The target is the Crinkler effector protein N-terminal domain-containing protein from Jimgerdemannia flammicorona.

Target sequence: MNAINLNCLTFGDPVDRIFPVKVARTETVGELRKLIKKEKDPLFNNIPADELLLWLVSLPANDTALKNLSLENKLNPVDEIGEIVGDTSLNKKHVHIIVQLPKYYVPPSAMTPSTLSPSSIEGICV

Starting nanobody, numbered sequentially rather than by an antibody scheme: EVQLVESGGGLVQPGGSLRLSCAASGRTSSIRTMAWFRQAPGQEREFVAGINLILGSTLYADSVRGRFTNSRDNSKNTLYLQMNSLRAEDTAVYYCAASGRNFSRLYRNWNGYQYWGQGTLVTVSS

This is the structural model for those sequences.
Amino acid sequence: MNAINLNCLTFGDPVDRIFPVKVARTETVGELRKLIKKEKDPLFNNIPADELLLWLVSLPANDTALKNLSLENKLNPVDEIGEIVGDTSLNKKHVHIIVQLPKYYVPPSAMTPSTLSPSSIEGICV
Amino acid sequence: EVQLVESGGGLVQPGGSLRLSCAASGRTSSIRTMAWFRQAPGQEREFVAGINLILGSTLYADSVRGRFTNSRDNSKNTLYLQMNSLRAEDTAVYYCAASGRNFSRLYRNWNGYQYWGQGTLVTVSS
């Protein structure tokens, strides 16, 4: 099969914000960035695709695994998805891609509520 | 550094099976992908199979797809190659290879790997 579903999550978002992105194995990580922007439209409209950093993970889709998240395996934009994922199927109950947004990005939900609870907005900090 | 030690090679008849092992030791937390390569006399090293240690997914060379299976133990320190339906053209020295941090890609080219074992000889002959 040439296409695969990757479970993506914006860094700092809770598990219920996981979103799948369908991508061909012949497409690059750079193309995946564009697909992620399209899936999150209009939230990421003002972010250039090359400012989305993608990190490879394989974490169970639960709050405990996400609390312990360490971003170590940055994807190179020129690499093909098939070179990363290979031939076999992925665990459908895992998060595969963490999307890291630039520091200047403020999501709409964070613009209204508190700057008084920084520990609850981990995805906004470096 | 990382040390890789292959074992399990030997003499087998066509149609037979062998299981190769690659034990990784040292700073194994730094490796991201592992692969098997093989080299017949007078030939260049040829990619056989690889595994993304983050995703657990595998990639096979077309010549071995359906006959060879990569797997690993739960500790992720030992990579196995189950070789079934062996043919004379599978005769080669089999090498285990690994790549380090910042390499989330399954390279088909041998020069994408930083760590190598000593090799184990597989001979398929009647």

Nothing here was measured in an experiment; all structures and effects on binding are computational predictions.

## Candidate 1: p.Arg32Phe

Arg32, in the binder's CDR1 loop, rests against target Asn73 and hydrogen-bonds to it. With phenylalanine here, predicted affinity is about the same, so the starting design remains the running best. The ring only grazes target Glu72 and Asn73, which suggests that the lost hydrogen bond contributes little.

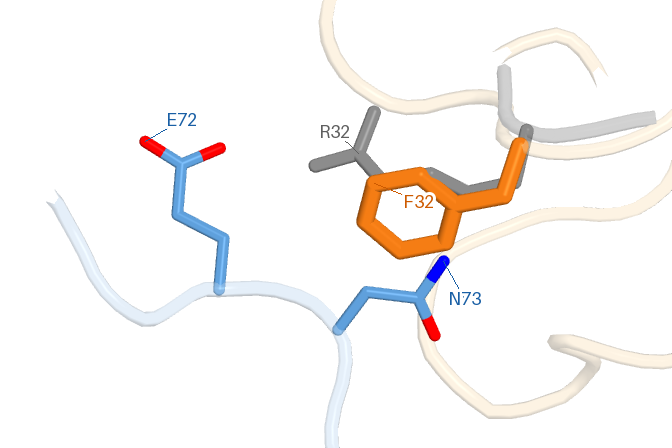
The p.Arg32Phe swap beside target Glu72 and Asn73, with the old side chain gray, the new one orange and target residues blue. Only one of the repeated predictions is pictured each time, with dashes for its possible hydrogen bonds; a bond that most other predictions lack is treated as absent in the text.

## Candidate 2: p.Leu55Ile

Leu55 in CDR2 sits against a hydrophobic patch formed by target Leu56, Ile84, Val85 and Leu90. The isoleucine version is predicted to bind worse and is dropped. It keeps Leu56 and Leu90 and adds target Ser58, but loses Ile84 and Val85. Isoleucine has the same atoms as leucine but branches nearer the backbone, so shape probably matters here.

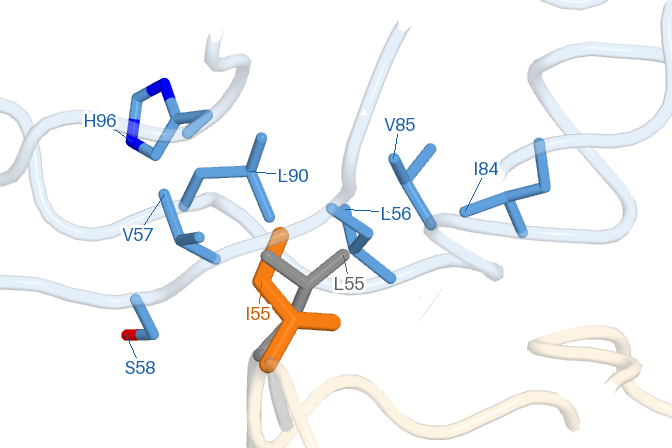
The p.Leu55Ile swap among target Leu56, Ser58, Ile84, Val85 and Leu90.

## Candidate 3: p.Arg108Lys

Arg108 in CDR3 has no stable contact with the target. Lysine, which keeps the positive charge, scores above the starting design and gives a new running best. It makes no stable contact either, and binder Leu55 loses touch with target Ile84. The contacts do not explain this gain.

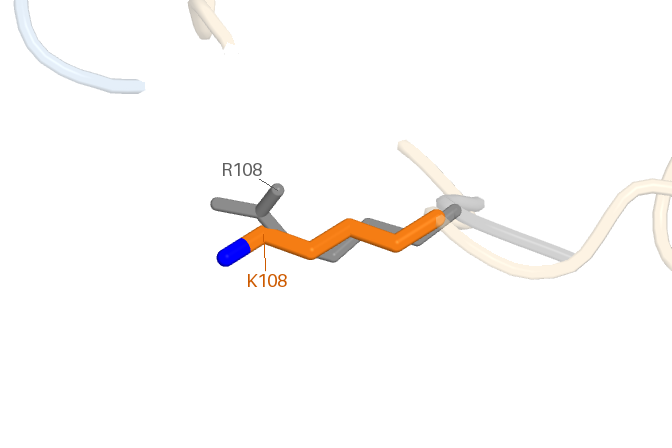
The p.Arg108Lys swap, with no target residue near enough to draw.

## Candidate 4: p.Ile54Leu + p.Ser57Val

In CDR2, Ile54 lies against target Leu56, Val57 and Asn73, while Ser57 hydrogen-bonds to the backbone of target Val85. Changing both brings a large predicted loss, and neither swap is kept. Leu54 trades target Asn73 for Ser58, and binder Arg32 also stops packing against Asn73. The new valine touches Val85 but has no hydroxyl to bond with it. Either swap could be responsible.

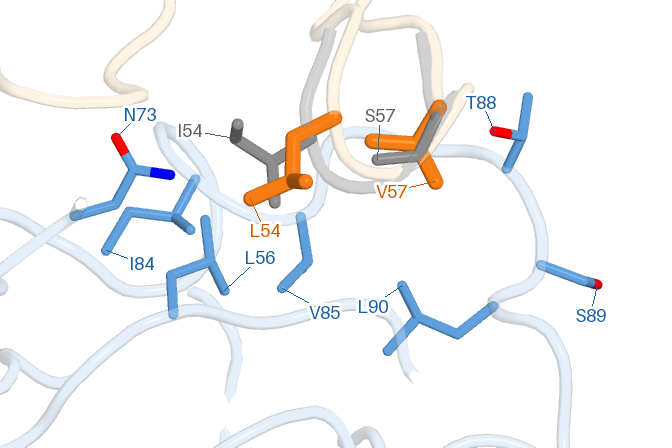
The p.Ile54Leu + p.Ser57Val swaps near target Leu56, Asn73 and Val85.

## Candidate 5: p.Leu59Thr

Leu59 in CDR2 covers target Gly86. Predicted affinity is far lower with threonine, so leucine stays. Thr59 contacts target Asp87 instead. Glycine leaves its backbone open to close packing, and a short, polar side chain probably covers that surface less well than leucine.

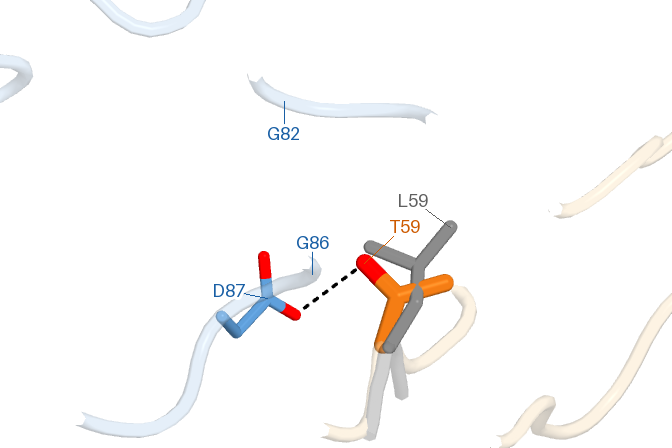
The p.Leu59Thr swap with target Gly82, Gly86 and Asp87.

## Candidate 6: p.Arg101Asn + p.Leu106Tyr

In the running best's CDR3, Arg101 forms a salt bridge with target Glu72, and Leu106 shares a backbone hydrogen bond with target Glu83. This candidate is inferior by the score and is set aside. Neither new residue holds a steady contact. Binder Arg105 also lets go of Glu83, and Thr58 loses its backbone pairing with target Thr88, although Leu55 regains Ile84. The missing charge or a loop displaced by the bulky tyrosine could each account for the loss.

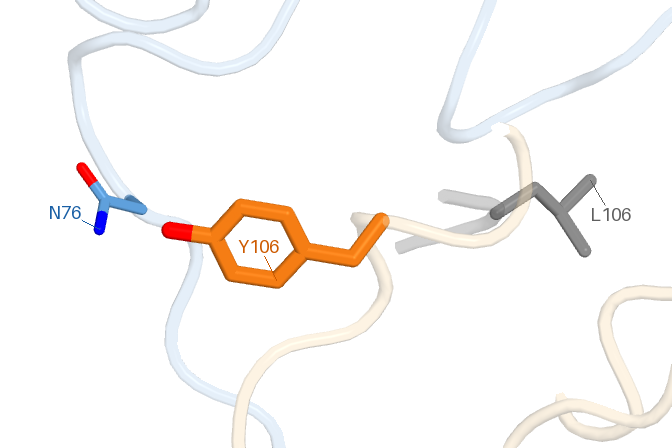
The p.Leu106Tyr swap near target Asn76, with the old binder laid onto the new pose.

## Candidate 7: p.Leu55Glu + p.Leu59Val

Binder Leu55 touches target Leu56, Val85 and Leu90, and Leu59 lies over Gly86. The double swap is predicted to bind far worse and is discarded. The binder cannot be placed reliably, so there are no new contacts to read. Putting a charge into a hydrophobic patch is probably costly, but shortening residue 59 may contribute too.

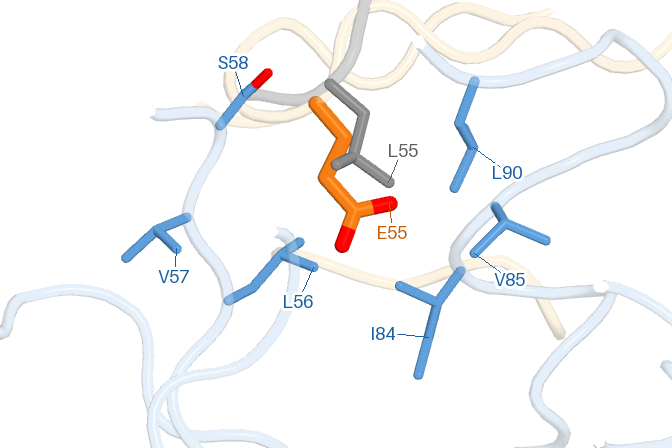
The p.Leu55Glu swap, laid onto the earlier design's pose, among target Leu56, Ile84, Val85 and Leu90.

## Candidate 8: p.Ile54Asn + p.Arg101Thr

Binder Ile54 meets target Leu56, Val57 and Asn73, and Arg101 pairs with Glu72. The candidate scores far below the running best, which stands. Again, no trustworthy binding arrangement emerges. The swaps remove a hydrophobic side chain and a positive charge together, so their effects cannot be separated.

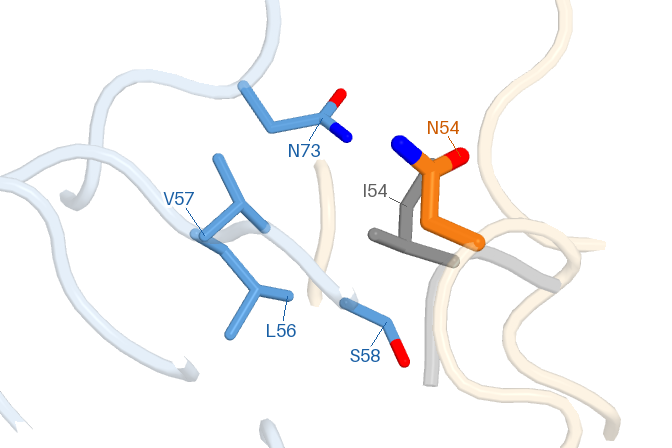
The p.Ile54Asn swap with target Leu56, Val57, Ser58 and Asn73.

## Candidate 9: p.Arg32Lys

In the running best, Arg32 makes a salt bridge to target Glu72 as well as its contacts with Asn73. Lysine leaves predicted affinity essentially unchanged and is not adopted. It preserves the bridge and the packing but not the hydrogen bond, while binder Arg105 stops packing against target Asp79. As with phenylalanine, position 32 appears tolerant.

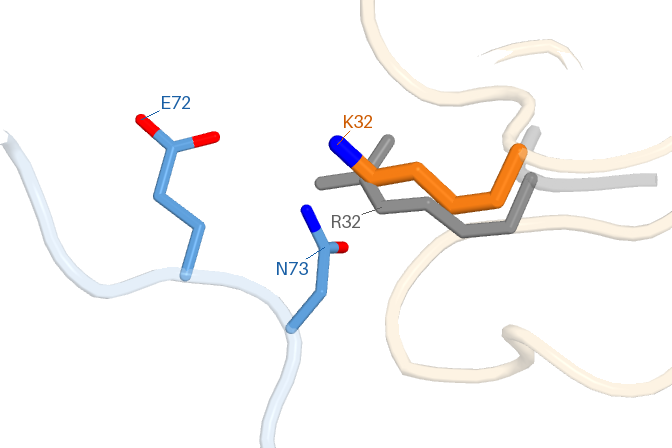
The p.Arg32Lys swap beside target Glu72 and Asn73.

## Candidate 10: p.Leu55Val

Binder Leu55 spans target Leu56, Val85 and Leu90. Valine produces a predicted loss, and leucine is retained. Val55 no longer reaches Val85, and binder Arg32 stops packing against Asn73. Both isoleucine and valine give up Val85, suggesting that leucine's more distant branch fills this patch better.

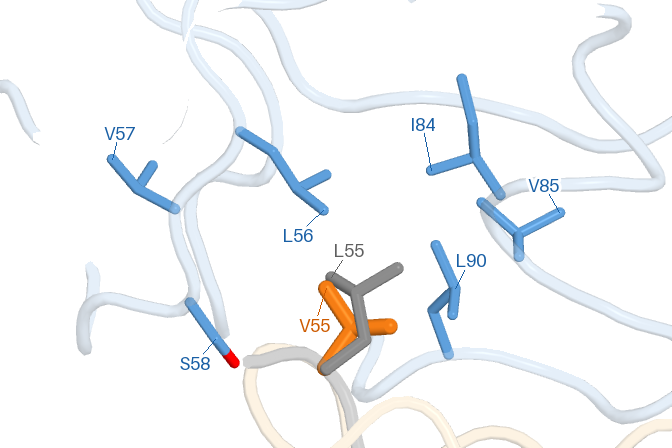
The p.Leu55Val swap among target Leu56, Ile84, Val85 and Leu90.

## Candidate 11: p.Ser104Ala

Ser104 in CDR3 only brushes target Asn73, Glu83 and Ile84. The alanine version is predicted to bind better and becomes the running best. Ala104 itself makes just faint contact with target Leu56 and Ile84, but neighboring Phe103 now settles onto target Lys74, Leu75 and Asn76. Binder Arg32 loses its salt bridge and its packing. Removing the hydroxyl may let the loop seat differently, so the benefit could come through a neighbor.

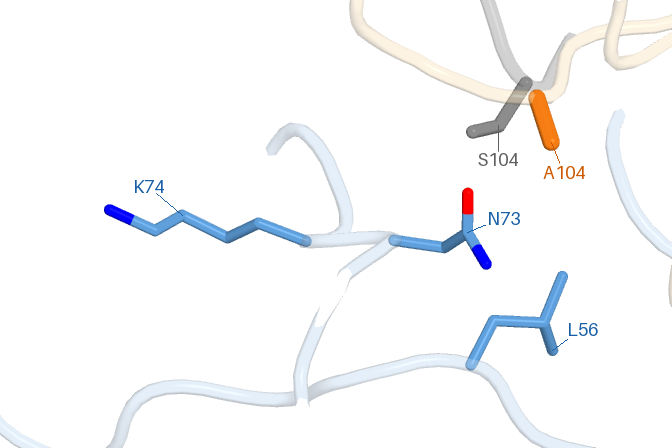
The p.Ser104Ala swap near target Leu56, Asn73 and Lys74.

## Candidate 12: p.Asn52Leu + p.Ser57Phe

Asn52 and Ser57 in CDR2 hydrogen-bond to the target backbone at Ile84 and Val85, respectively. Predicted affinity falls sharply, and both swaps are rejected. Leu52 hardly reaches the target, whereas Phe57 spreads across target Leu56, Ser58, Val85, Thr88 and Leu90. Both hydrogen bonds disappear, binder Ile54 loses Leu56 and Asn73, and Leu55 loses Leu90. The ring may be taking space its neighbors already used well.

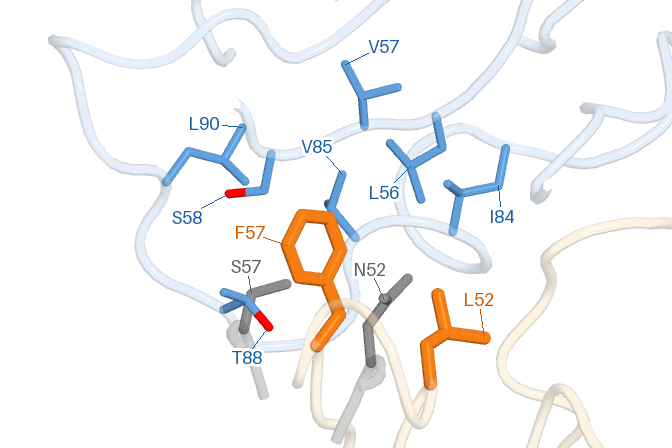
The p.Asn52Leu + p.Ser57Phe swaps with target Leu56, Ile84, Val85, Thr88 and Leu90.

## Candidate 13: p.Ser99Asn

Ser99 in CDR3 makes no lasting contact with the target. Asparagine scores below the running best and is not carried forward. It makes no such contact either, yet binder Phe103 comes off target Lys74, Leu75 and Asn76, while Arg32 regains its Glu72 bridge and Leu55 regains Ile84. Position 99 may help shape the loop that presents Phe103.

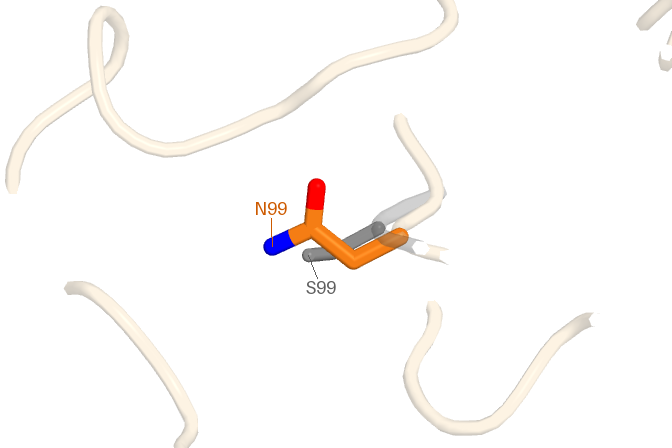
The p.Ser99Asn swap, with no target residue close enough to show.

## Candidate 14: p.Thr58Leu + p.Leu59His

Thr58 in CDR2 uses its backbone to hydrogen-bond with target Asp87 and Thr88, next to Leu59 on Gly86. The pair is far inferior by the score, leaving the running best in place. Leu58 packs against Thr88 but loses the backbone-to-backbone bond to it, and His59 touches Glu83 and Gly86. Binder Arg32 and Leu55 recover the Glu72 bridge and the Ile84 contact. These modest shifts hardly explain so large a drop, though candidate 5 makes the removal of Leu59 a plausible cause.

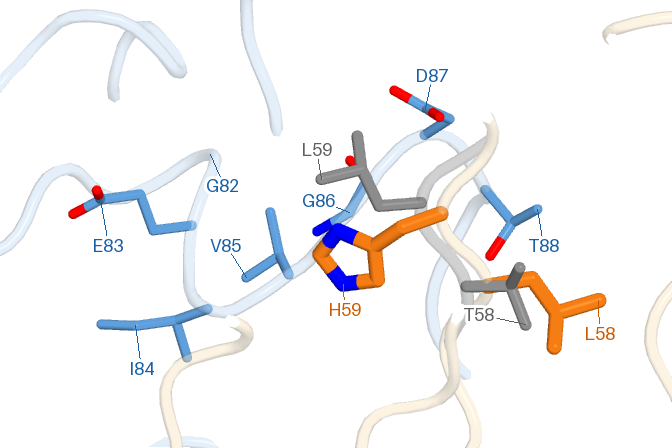
The p.Thr58Leu + p.Leu59His swaps along the target stretch from Gly82 to Thr88.

## Candidate 15: p.Asn102Thr + p.Leu106Met

In CDR3, Asn102 skims target Lys74, and Leu106 bonds backbone to backbone with target Glu83. The result is a predicted gain, and both swaps join the running best. Thr102 has no steady contact. Met106 keeps the backbone bond and adds packing against Glu83 and Ile84, and binder Leu55 returns to Ile84. Flexible methionine may fit this surface better than leucine or tyrosine, but neither swap is tested alone.

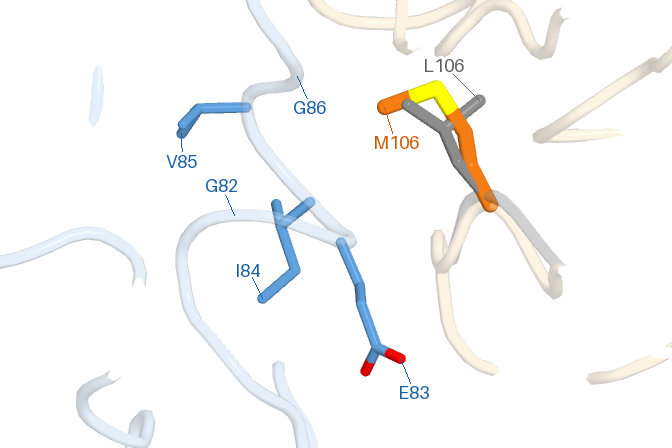
The p.Leu106Met swap beside target Gly82, Glu83, Ile84, Val85 and Gly86.

## Candidate 16: p.Phe103Leu

Binder Phe103 lies across target Lys74, Leu75 and Asn76. With leucine, predicted affinity is lower, so phenylalanine stays. Leu103 holds none of those contacts, and binder Thr58 loses its backbone pairing with Thr88, although Arg32 regains its salt bridge. This surface probably suits the breadth and reach of an aromatic ring.

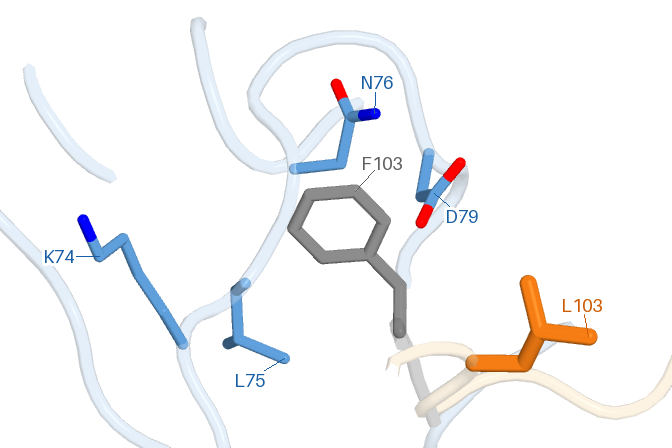
The p.Phe103Leu swap with target Lys74, Leu75, Asn76 and Asp79.

## Candidate 17: p.Arg32Lys + p.Ser57Arg

Binder Arg32 now hydrogen-bonds to target Asn73 and the Glu72 backbone, while Ser57 bonds to the Val85 backbone. The candidate is predicted to bind far worse and is dropped. Lys32 barely reaches Glu72. Arg57 bonds to the target backbone at Val85, Thr88 and Ser89 and packs as far as Leu90, but binder Leu55 and Met106 both lose Ile84, and Thr58 loses a bond to Thr88. Since p.Arg32Lys was neutral in an earlier design, crowding by Arg57 is the likelier cause, despite its added contacts.

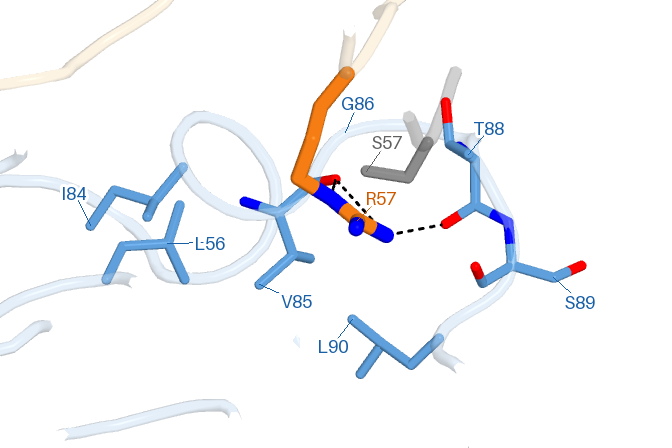
The p.Ser57Arg swap near target Ile84, Val85, Thr88, Ser89 and Leu90.

## The final design

The overall best is candidate 15, carrying p.Asn102Thr + p.Ser104Ala + p.Leu106Met + p.Arg108Lys, all in CDR3. It is predicted to bind far better than the starting design, and its interface is modeled with confidence.

Final sequence: EVQLVESGGGLVQPGGSLRLSCAASGRTSSIRTMAWFRQAPGQEREFVAGINLILGSTLYADSVRGRFTNSRDNSKNTLYLQMNSLRAEDTAVYYCAASGRTFARMYKNWNGYQYWGQGTLVTVSS

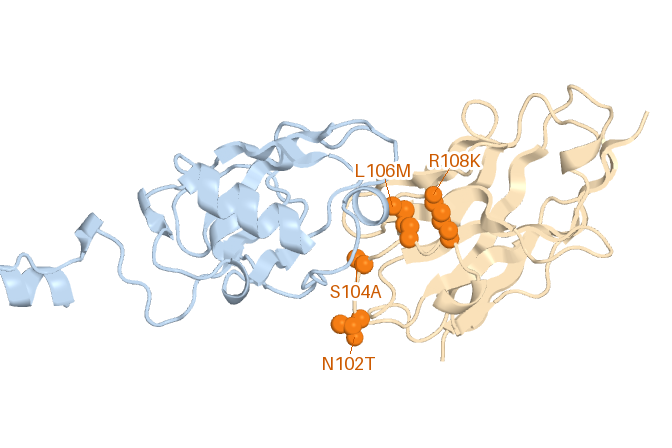
The final complex, with the target pale blue, the binder pale orange and side chains that differ from the start as orange spheres.

## What this target wants

The predictions favor preserving CDR2. That means hydrophobic Ile54 and Leu55 on the patch around target Leu56, Leu59 over Gly86, and small, polar Asn52 and Ser57 bonding to the target backbone. The evidence is clearest for the two leucines, which were each changed alone. Nearby, binder Thr58, Tyr60 and Arg65 hold target Asp87 through backbone bonds and a salt bridge.

In CDR3, the predictions favor aromatic Phe103 against target Lys74 to Asn76, with small residues at 99 and 104. The best design also has positive Arg105 facing target Asp79 and Glu83, flexible Met106 against Glu83 and Ile84, and Lys108, whose benefit is unexplained. Binder position 32 is comparatively forgiving.

They argue against isoleucine or valine at 55, threonine at 59 and leucine at 103. With less certainty, because the swaps came in pairs, they also disfavor larger residues at 57, polar or charged ones at 54 and 55, and removing Arg101. Extra contacts from one side chain are a poor trade when its neighbors lose theirs.